Side-chain replacements in a minibinder against aspartate kinase

The target is aspartate kinase, or possibly one domain of it, an enzyme that phosphorylates aspartate in amino acid biosynthesis. The site comprises a helical face, a neighbouring strand and nearby loops. All structures and binding outcomes here are computed rather than measured.

Target sequence: MKPVITNLYITQNVTLITLINVPSPIDQRAKIFSALADAGINIDMVSQTTPFKEVINISFSLNDDDFFNAIQALKVFKSSIPDLRIEVNSNNTKISLFGEAMRHTTGVFAKALELLVASNVDVKIITTSESDISFLIYSSDEKKAINALTKHYNIGI

Starting binder, 66 residues: DRVEVEIEFDNGERYEVELVDDDEDELISFLRSVLKYIGDSQDVTVYIYRGDKEVELTKEDIIELL

Here is the predicted structure of the unmutated complex.
């Protein structure tokens, strides 16, 4: 029997940034992410809301060490976007579940969530692809989450 | 719910962010990042707003908290 999840990856020291009230036209997002790229900041776990009343909220993660440089790069948009709010949440761990068979298996995401719930692990943001599920959690919950996931999926790390 | 934070550096630059809720671990982690960024040679003042209350933290106050 081929295992659905074959690898678990851990990224520590992750900061989550959420930009609130960003104008929905795509050129605004392009300018924001270009400014972060020009500052040399590697971003991850990008997600956004669908437009509502011509605004969106955008979340993304980055390494804790890049946090303040990211805020510096984003500051320039506060004058052009008066309603822009920048929320930050530091001290997180990203856990990624990978498996090629995941693309053909239903219920993998739901089961992973059940395991985290059973361990009292709260999830701040989730990103998925056909073969990858990533969760951002409090670093204080990292050990509980790893134990639950590795035990269930029989993964040595 | 929301904790608004303003960071003022000795060169007059100001940055505004919001922290998720009143989680003390979130605030401590944020303040540690500020100290790491400025190092030994710069000064900073951090203003924390909780509803109608304002708390002003100098660099020395932040060091004492950590």
């Amino acid at each position: 029997m081929k295992p659905v999840i074959t690898n678990l990856y851990i990224t520590q020291n992750v900061t989550l940034i959420t930009l609130i009230n960003v104008p929905s036209p795509i050129d605004q997002r392009a300018k924001i992410f270009s400014a972060l790229a020009d500052a040399g900041i590697n971003i991850d776990m990008v997600s956004q809301t669908t437009p509502f009343k011509e605004v969106i909220n955008i979340s993304f993660s980055l390494n804790d060490d890049d946090f303040f440089n990211a805020i510096q790069a984003l500051k320039v948009f506060k004058s052009s976007i008066p309603d822009l709010r920048i929320e930050v949440n530091s001290n997180n761990t990203k856990i990624s579940l990978f498996g090629e068979a995941m693309r053909h298996t239903t219920g993998v995401f739901a089961k992973a969530l059940e395991l985290l719930v059973a361990s009292n692990v709260d999830v701040k943001i989730i990103t998925t692809s056909e073969s990858d599920i990533s969760f951002l959690i409090y670093s204080s919950d990292e050990k509980k989450a790893i134990n639950a996931l590795t035990k269930h999926y029989n993964i040595g790390i | 719910d929301r904790v608004e934070v303003e960071i003022e550096f000795d060169n007059g630059e100001r940055y505004e962010v919001e922290l998720v809720d009143d989680d003390e671990d979130e605030l401590i982690s944020f303040l540690r990042s500020v100290l790491k960024y400025i190092g030994d040679s710069q000064d900073v003042t951090v203003y924390i707003y909780r509803g109608d209350k304002e708390v002003e933290l100098t660099k020395e106050d932040i060091i004492e908290l950590l």

Initially, the binder's second strand pairs with the target backbone at I86 and V88, while its first strand and first helix lie against target F67 and F68. Each variant is compared with the parent sequence, the best design up to that point. All replacements are in the binder.

In our computational screen, L19F/Y37F is predicted to weaken binding. In the parent, strand residue L19 only grazes target V88, and helix residue Y37 rests on target F68. The variant enlarges the first and removes the hydroxyl of the second, but has no reliable pose to show which matters.

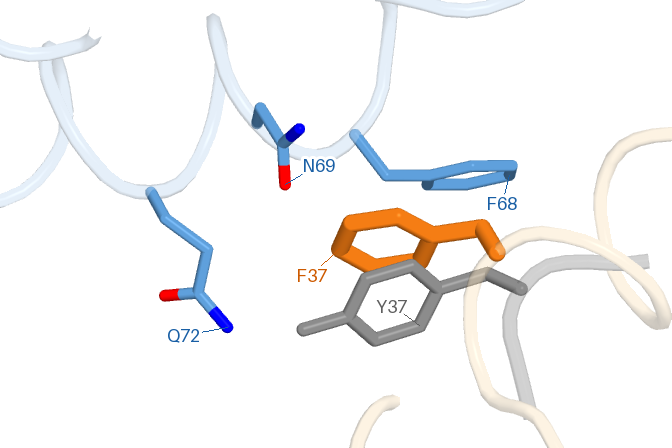
Y37F near target F68, N69 and Q72, with the old side chain gray, the new one orange and target residues blue. Dashes in these pictures mark polar contacts in a single prediction; a bond that most other predictions lack is treated as absent in the text.

The Y15H/E18K/D23E variant is predicted to be less able to bind the target. In the parent's second strand, Y15 covers target I71, Q72 and K75, and E18 forms a salt bridge with target R85; loop residue D23 has no steady contact. The variant cannot be placed confidently, though a smaller ring at 15 and a positive charge facing target R85 are plausible costs.

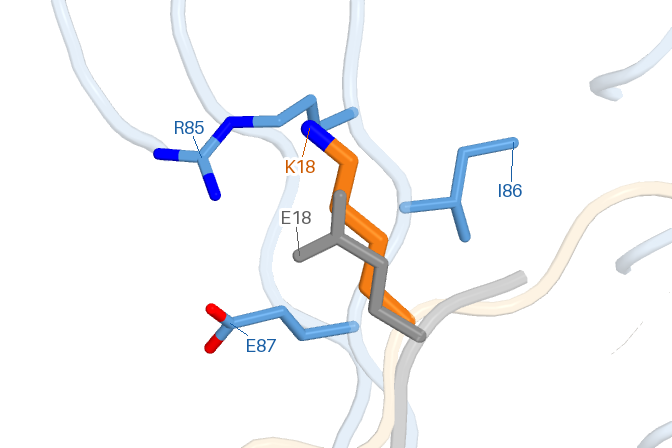
E18K, overlaid on the earlier pose, near target R85, I86 and E87.

The V17L/E18I/S33L variant's modelled grip on the target is far tighter than before. On the strand, L17 adds target I86 to valine's contacts with I71 and V88. I18 keeps the backbone pairing and lies on target R85 and E87, giving up a salt bridge but also a like-charge pairing with E87. In the helix, L33 rests on target D64 and F67, where serine scarcely reached F67. Greater nonpolar burial probably contributes, although no replacement is isolated. This becomes the parent sequence.

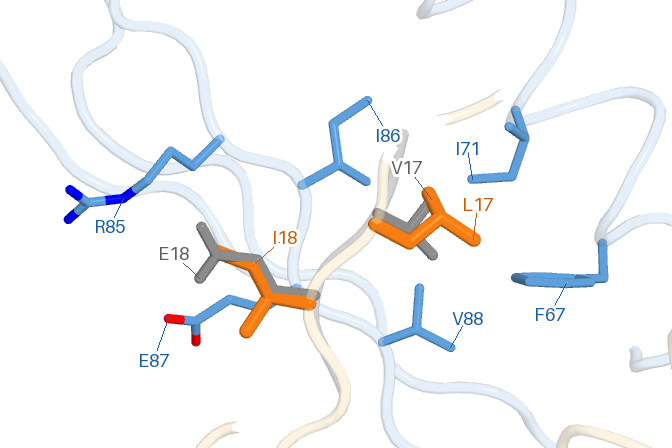
E18I and V17L with target F67, I71 and R85 through V88.

For the complex, F9L/R14V is a predicted affinity-enhancing change. Both strand positions keep their contacts, 9 with target F68 and 14 through its backbone with target K75. Binder Y15 gains target F68 as V34 loses it, and binder E16 regains a salt bridge to target K78. Removing a positive charge near target lysines may help, but the contacts do not settle the cause. Both replacements are carried forward.

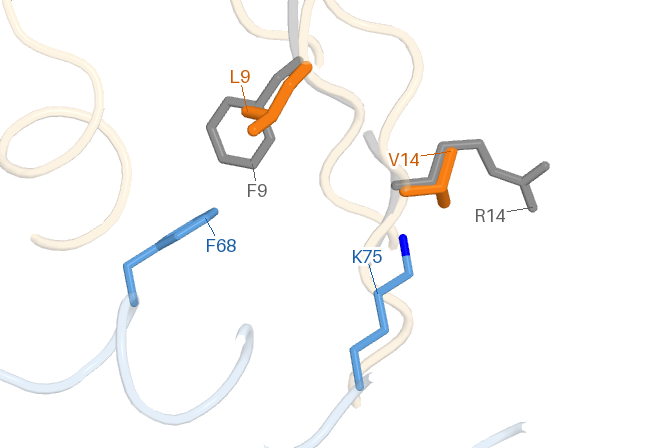
R14V and F9L with target F68 and K75.

R2I/E13R/Y37K is predicted to weaken binding greatly. In the current parent, loop residue R2 forms a salt bridge with target E87, strand residue E13 skims target Q72 and K75, and Y37 touches target F68 and hydrogen-bonds to Q72. No dependable pose emerges; the lost bridge and a new positive charge near target K75 are possible causes.

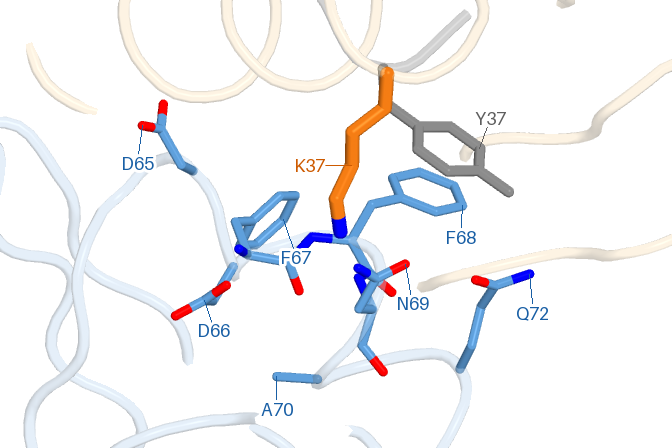
Y37K, overlaid on the earlier pose, near target D65, F68 and Q72.

The Y15L/L19Y/F30A variant is expected to be much less able to bind. L15 retains target I71 and K75 but loses F68 and the hydrogen bond to Q72, while A30 in the helix no longer reaches target F67. Y19 gains packing on target V88, but binder V14 and V20 lose backbone bonds. Removing two aromatic rings probably leaves the helical face poorly covered.

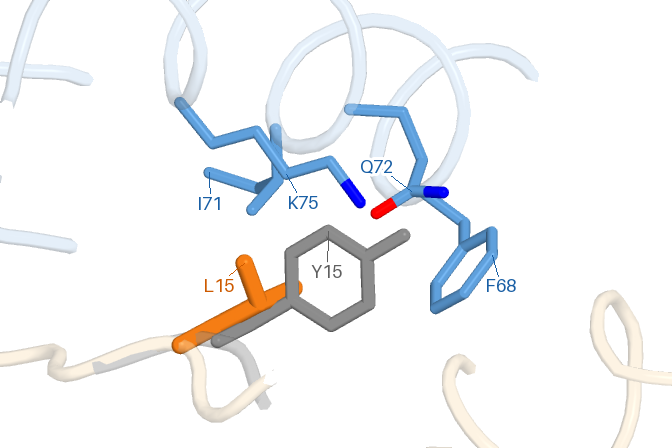
Y15L with target F68, I71, Q72 and K75.

The I7N/L9Y/L19R variant's predicted grip is far looser than before. In the parent, I7 and L9 of the first strand both meet target F68, and L19 lies at the edge of target V88. The variant's placement is uncertain, but polar groups in these nonpolar positions could disturb either the interface or the binder's fold.

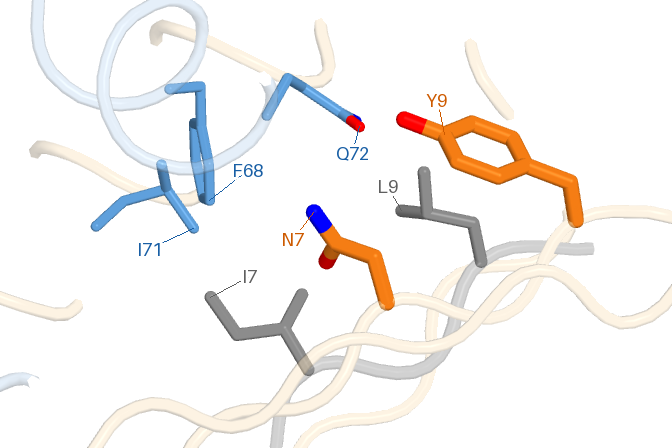
L9Y and I7N near target F68, I71 and Q72.

E26R/L33E/Y37E is computed to be a strongly affinity-reducing change. In the helix, R26 settles on target S90, which glutamate only brushed. E33 exchanges leucine's contacts with target D64 and F67 for F68, and E37 keeps F68 but loses the bond to Q72. Two carboxylates beside an aromatic patch flanked by target aspartates are likely a poor match.

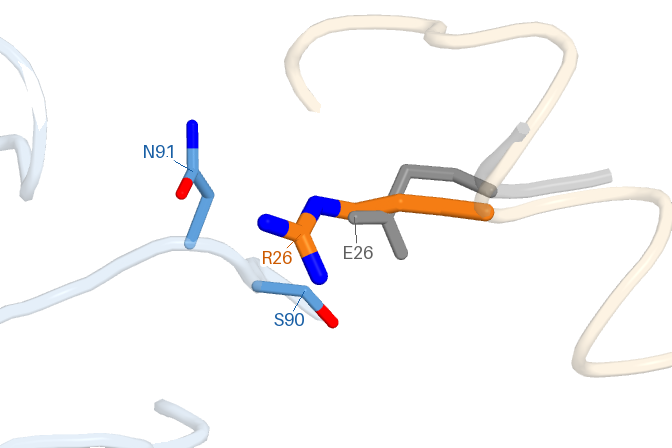
E26R near target S90 and N91, with the old binder overlaid on the new pose.

In the screen, E16N/S29D/Y37E is predicted to weaken binding. N16 on the strand loses both the salt bridge and the backbone bond to target K78. D29 in the helix moves serine's hydrogen bond from target S90 to N91. E37 stays on target F68 but sits near the like-charged D65, so less favorable electrostatics at 16 and 37 may explain the result.

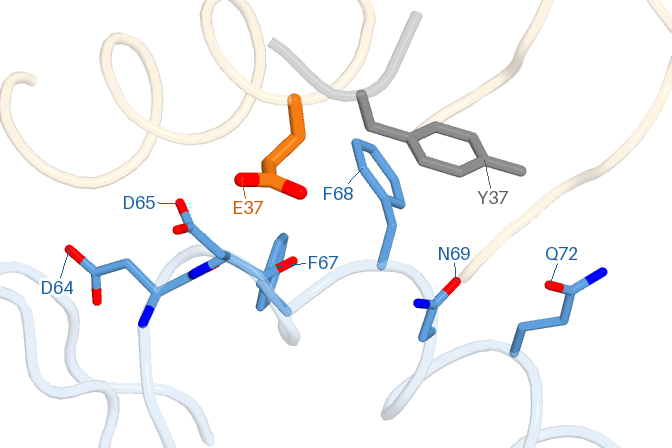
Y37E with target D64, D65, F68 and Q72.

The L19I/V34Y/Y37T variant is predicted to be far less able to bind. I19 remains marginal at target V88, and Y34 in the helix spreads over target F67 and F68, where valine hardly touched F67. T37 meets target D65 and F68 but loses Q72. Binder I38 gains target F68 while I7 loses it, and E16 loses its backbone bond to target K78, suggesting that the added bulk displaces the strands.

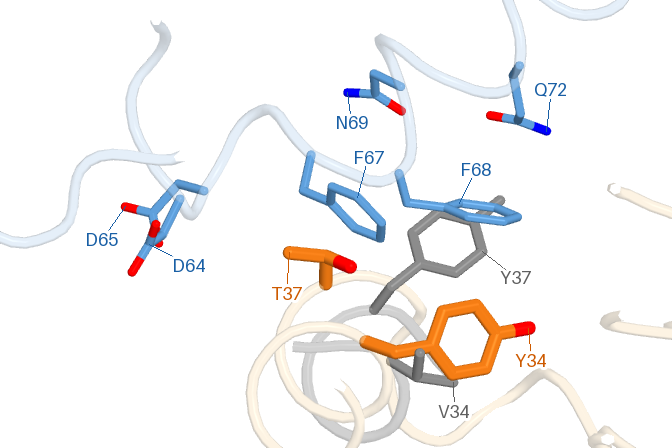
Y37T and V34Y with target D65, F67, F68 and Q72.

The V14I/K36A variant's modelled grip is about as tight as before. I14 preserves the backbone bond to target K75, while A36 in the helix gives up lysine's salt bridge to target D65. That bridge appears dispensable, unless the other replacement offsets its loss. The parent is retained.

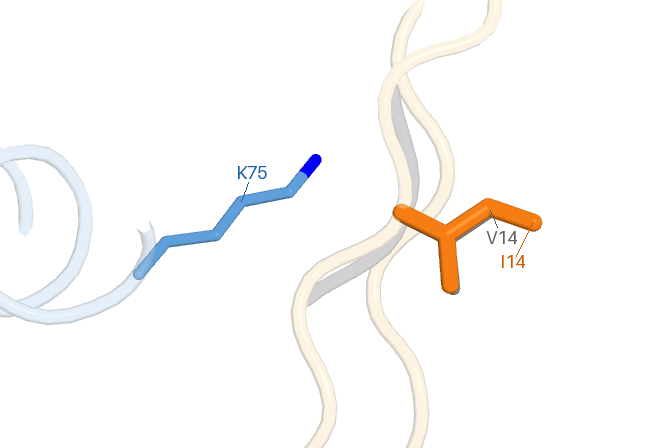
V14I beside target K75.

V20L/S29E is a predicted affinity-reducing change. Loop residue V20 touches target E87 and pairs with the backbone of V88, whereas L20 only skims this region. E29 still meets target N91 but lacks serine's bond to S90. Binder E26 gains target Y138, yet the longer side chains appear to fit this end of the site less well.

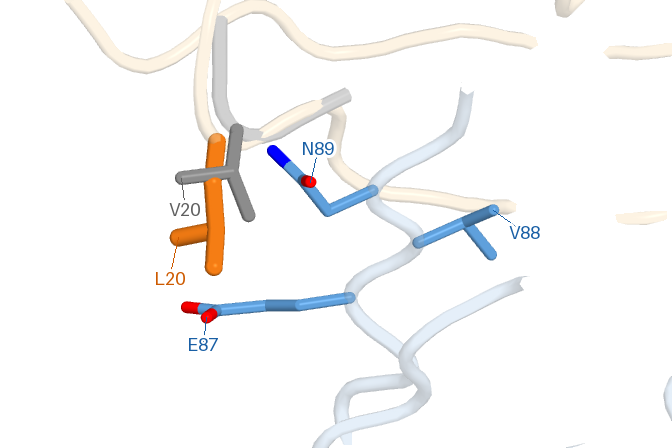
V20L with target E87, V88 and N89.

I18V/L19Y/S29Y is predicted to leave binding essentially unchanged. V18 keeps the backbone pairing but loses target R85. Y19 reaches target V88 and N89 and bonds to the S90 backbone, and Y29 hydrogen-bonds to target N13 and D64. These gains may be offset by losses, including binder L17 on target I86 and binder D21 on target N89 and Y138. The parent stays.

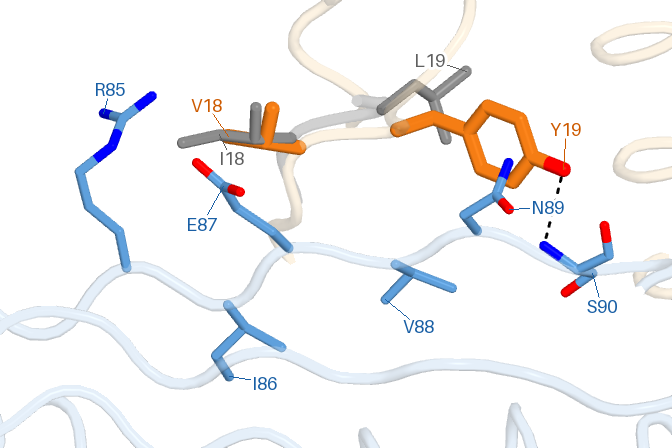
I18V and L19Y along target R85 through S90.

The I18P/L19V/V20L variant is expected to be much less able to bind. In the parent, I18 and V20 make backbone bonds to the target strand, with L19 between them barely in contact. No convincing pose is found. Proline lacks an amide hydrogen and restricts the backbone, so it probably disrupts this pairing.

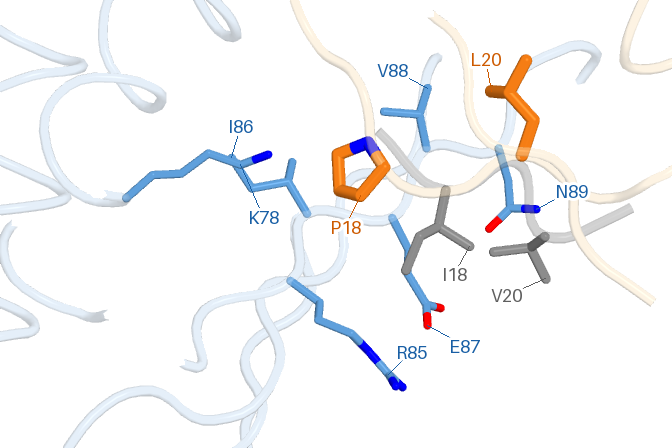
I18P and V20L near target R85 through N89.

The I18H/S29D/Y37Q variant's predicted grip is tighter than before. H18 keeps the backbone pairing and the packing on target R85 and E87. D29 rests on target S90 and N91, bonding to N91 in place of S90. Q37 retains target F68, adds D64 and trades the bond to Q72 for one to D65, which a neutral amide can make without the repulsion expected of glutamate. Binder I7 and L17 gain target F67, though E16 loses its salt bridge. No replacement can be credited alone, and all three enter the parent sequence.

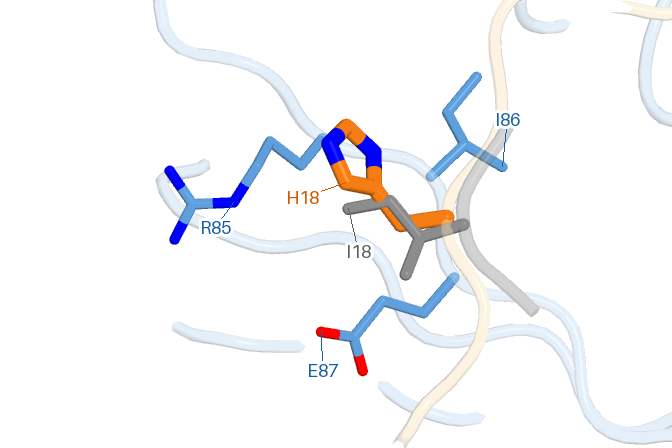
I18H with target R85, I86 and E87.

E13D/V14I/L19K is computed to be a strongly affinity-reducing change. In the new parent, E13 forms a salt bridge with target K75, V14 bonds to that residue through its backbone, and L19 grazes target V88. The variant has no trustworthy pose. Because V14I was tolerated earlier, the shorter acid at 13 or the charge at 19 is the likelier cause.

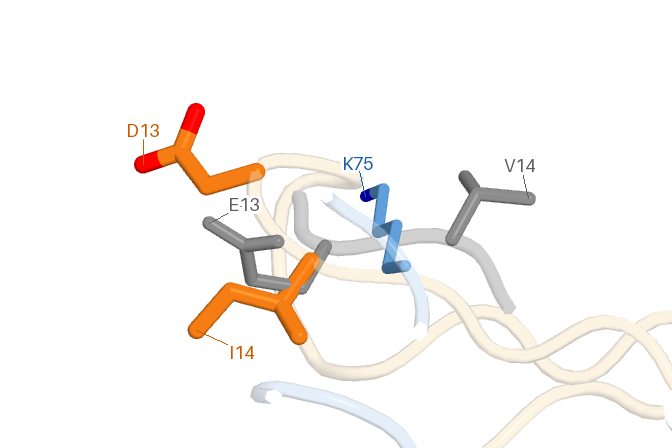
V14I and E13D, overlaid on the earlier pose, beside target K75.

L17Y/F30Y/K36R is predicted to weaken binding greatly. The binder adopts a different pose, with Y17 on target S90 and N91 rather than in leucine's pocket of F67, I71, I86 and V88. Y30 loses phenylalanine's contact with target V88, and position 36, already marginal, has no steady partner. The pocket may not accommodate a large ring bearing a hydroxyl.

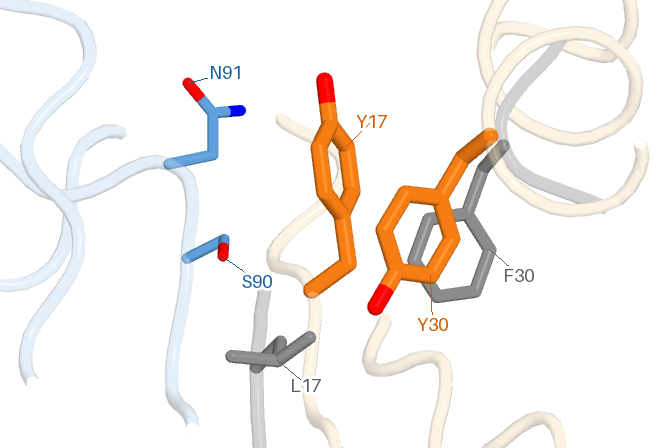
L17Y and F30Y near target S90 and N91, with the old binder overlaid on the new pose.

The E16V/H18E/K36N variant is predicted to be far less able to bind. The pose shifts: V16 pairs with target V88 and S90 instead of bonding to K78, and E18 leaves target R85 through V88 for N91 and Y138 through S140. N36 has no lasting contact. Glutamate at 18 allowed the original pairing in the starting binder, so it is unlikely to explain the shift alone.

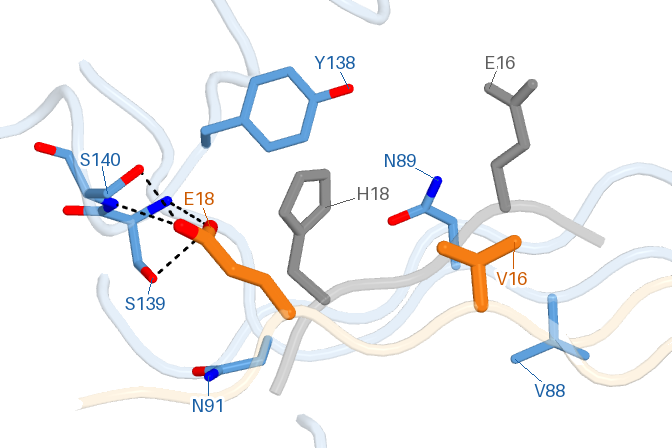
H18E and E16V near target V88, N89, N91 and Y138 through S140, with the old binder overlaid on the new pose.

The E26R/E64K variant's modelled grip is much the same as before. R26 keeps packing on target Y138 but loses glutamate's hydrogen bonds to N89 and Y138, which seem to add little. Binder position 64, in the second helix, has no steady target contact in either form. The parent is kept.

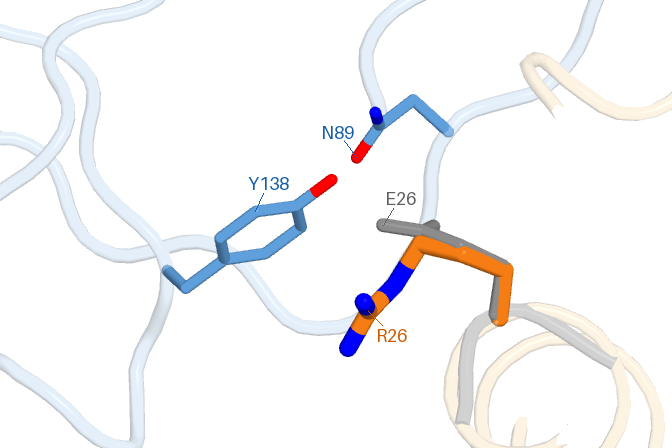
E26R with target N89 and Y138.

The best design overall is the parent established by I18H/S29D/Y37Q. It differs from the start by F9L/R14V/V17L/E18H/S29D/S33L/Y37Q, has a confidently modelled interface and is predicted to bind far more strongly.

Final binder: DRVEVEIELDNGEVYELHLVDDDEDELIDFLRLVLKQIGDSQDVTVYIYRGDKEVELTKEDIIELL

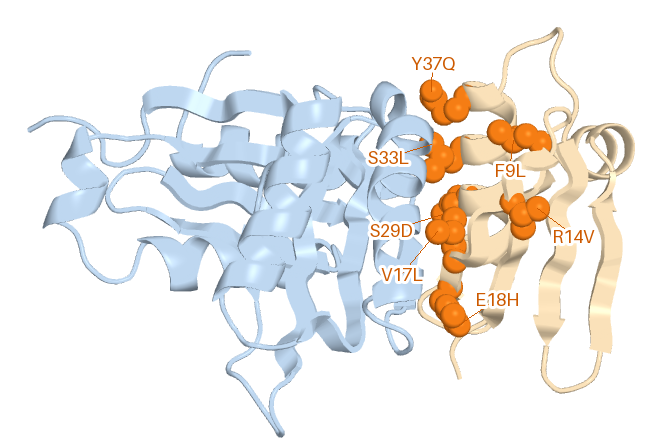
The final complex, with the target pale blue, the binder pale orange and side chains that differ from the start as orange spheres.

The predictions favor a binder that pairs with the target strand at I86 and V88 and covers the nonpolar surface around target F67, F68 and I71. Since replacements were made in groups, preferences at single positions remain inferences. The central binder positions appear to need aliphatic side chains at 7 and 9, leucine at 17 and 33, tyrosine at 15 and phenylalanine at 30. Position 18 suits an uncharged residue, such as histidine or isoleucine, that preserves backbone pairing. At the rim, the predictions favor glutamates at binder 13 and 16 near target K75 and K78, valine at 14 and 20, aspartate at 29 beside target N91, and glutamine at 37 beside target D65. Binder positions 26 and 36 appear more tolerant. The changes to avoid, judging from variants predicted to bind less well, are proline in the pairing strand, tyrosine at 17 or 34, positive charge at 18 or 19, and acids at 33 or 37 near the target's aspartates.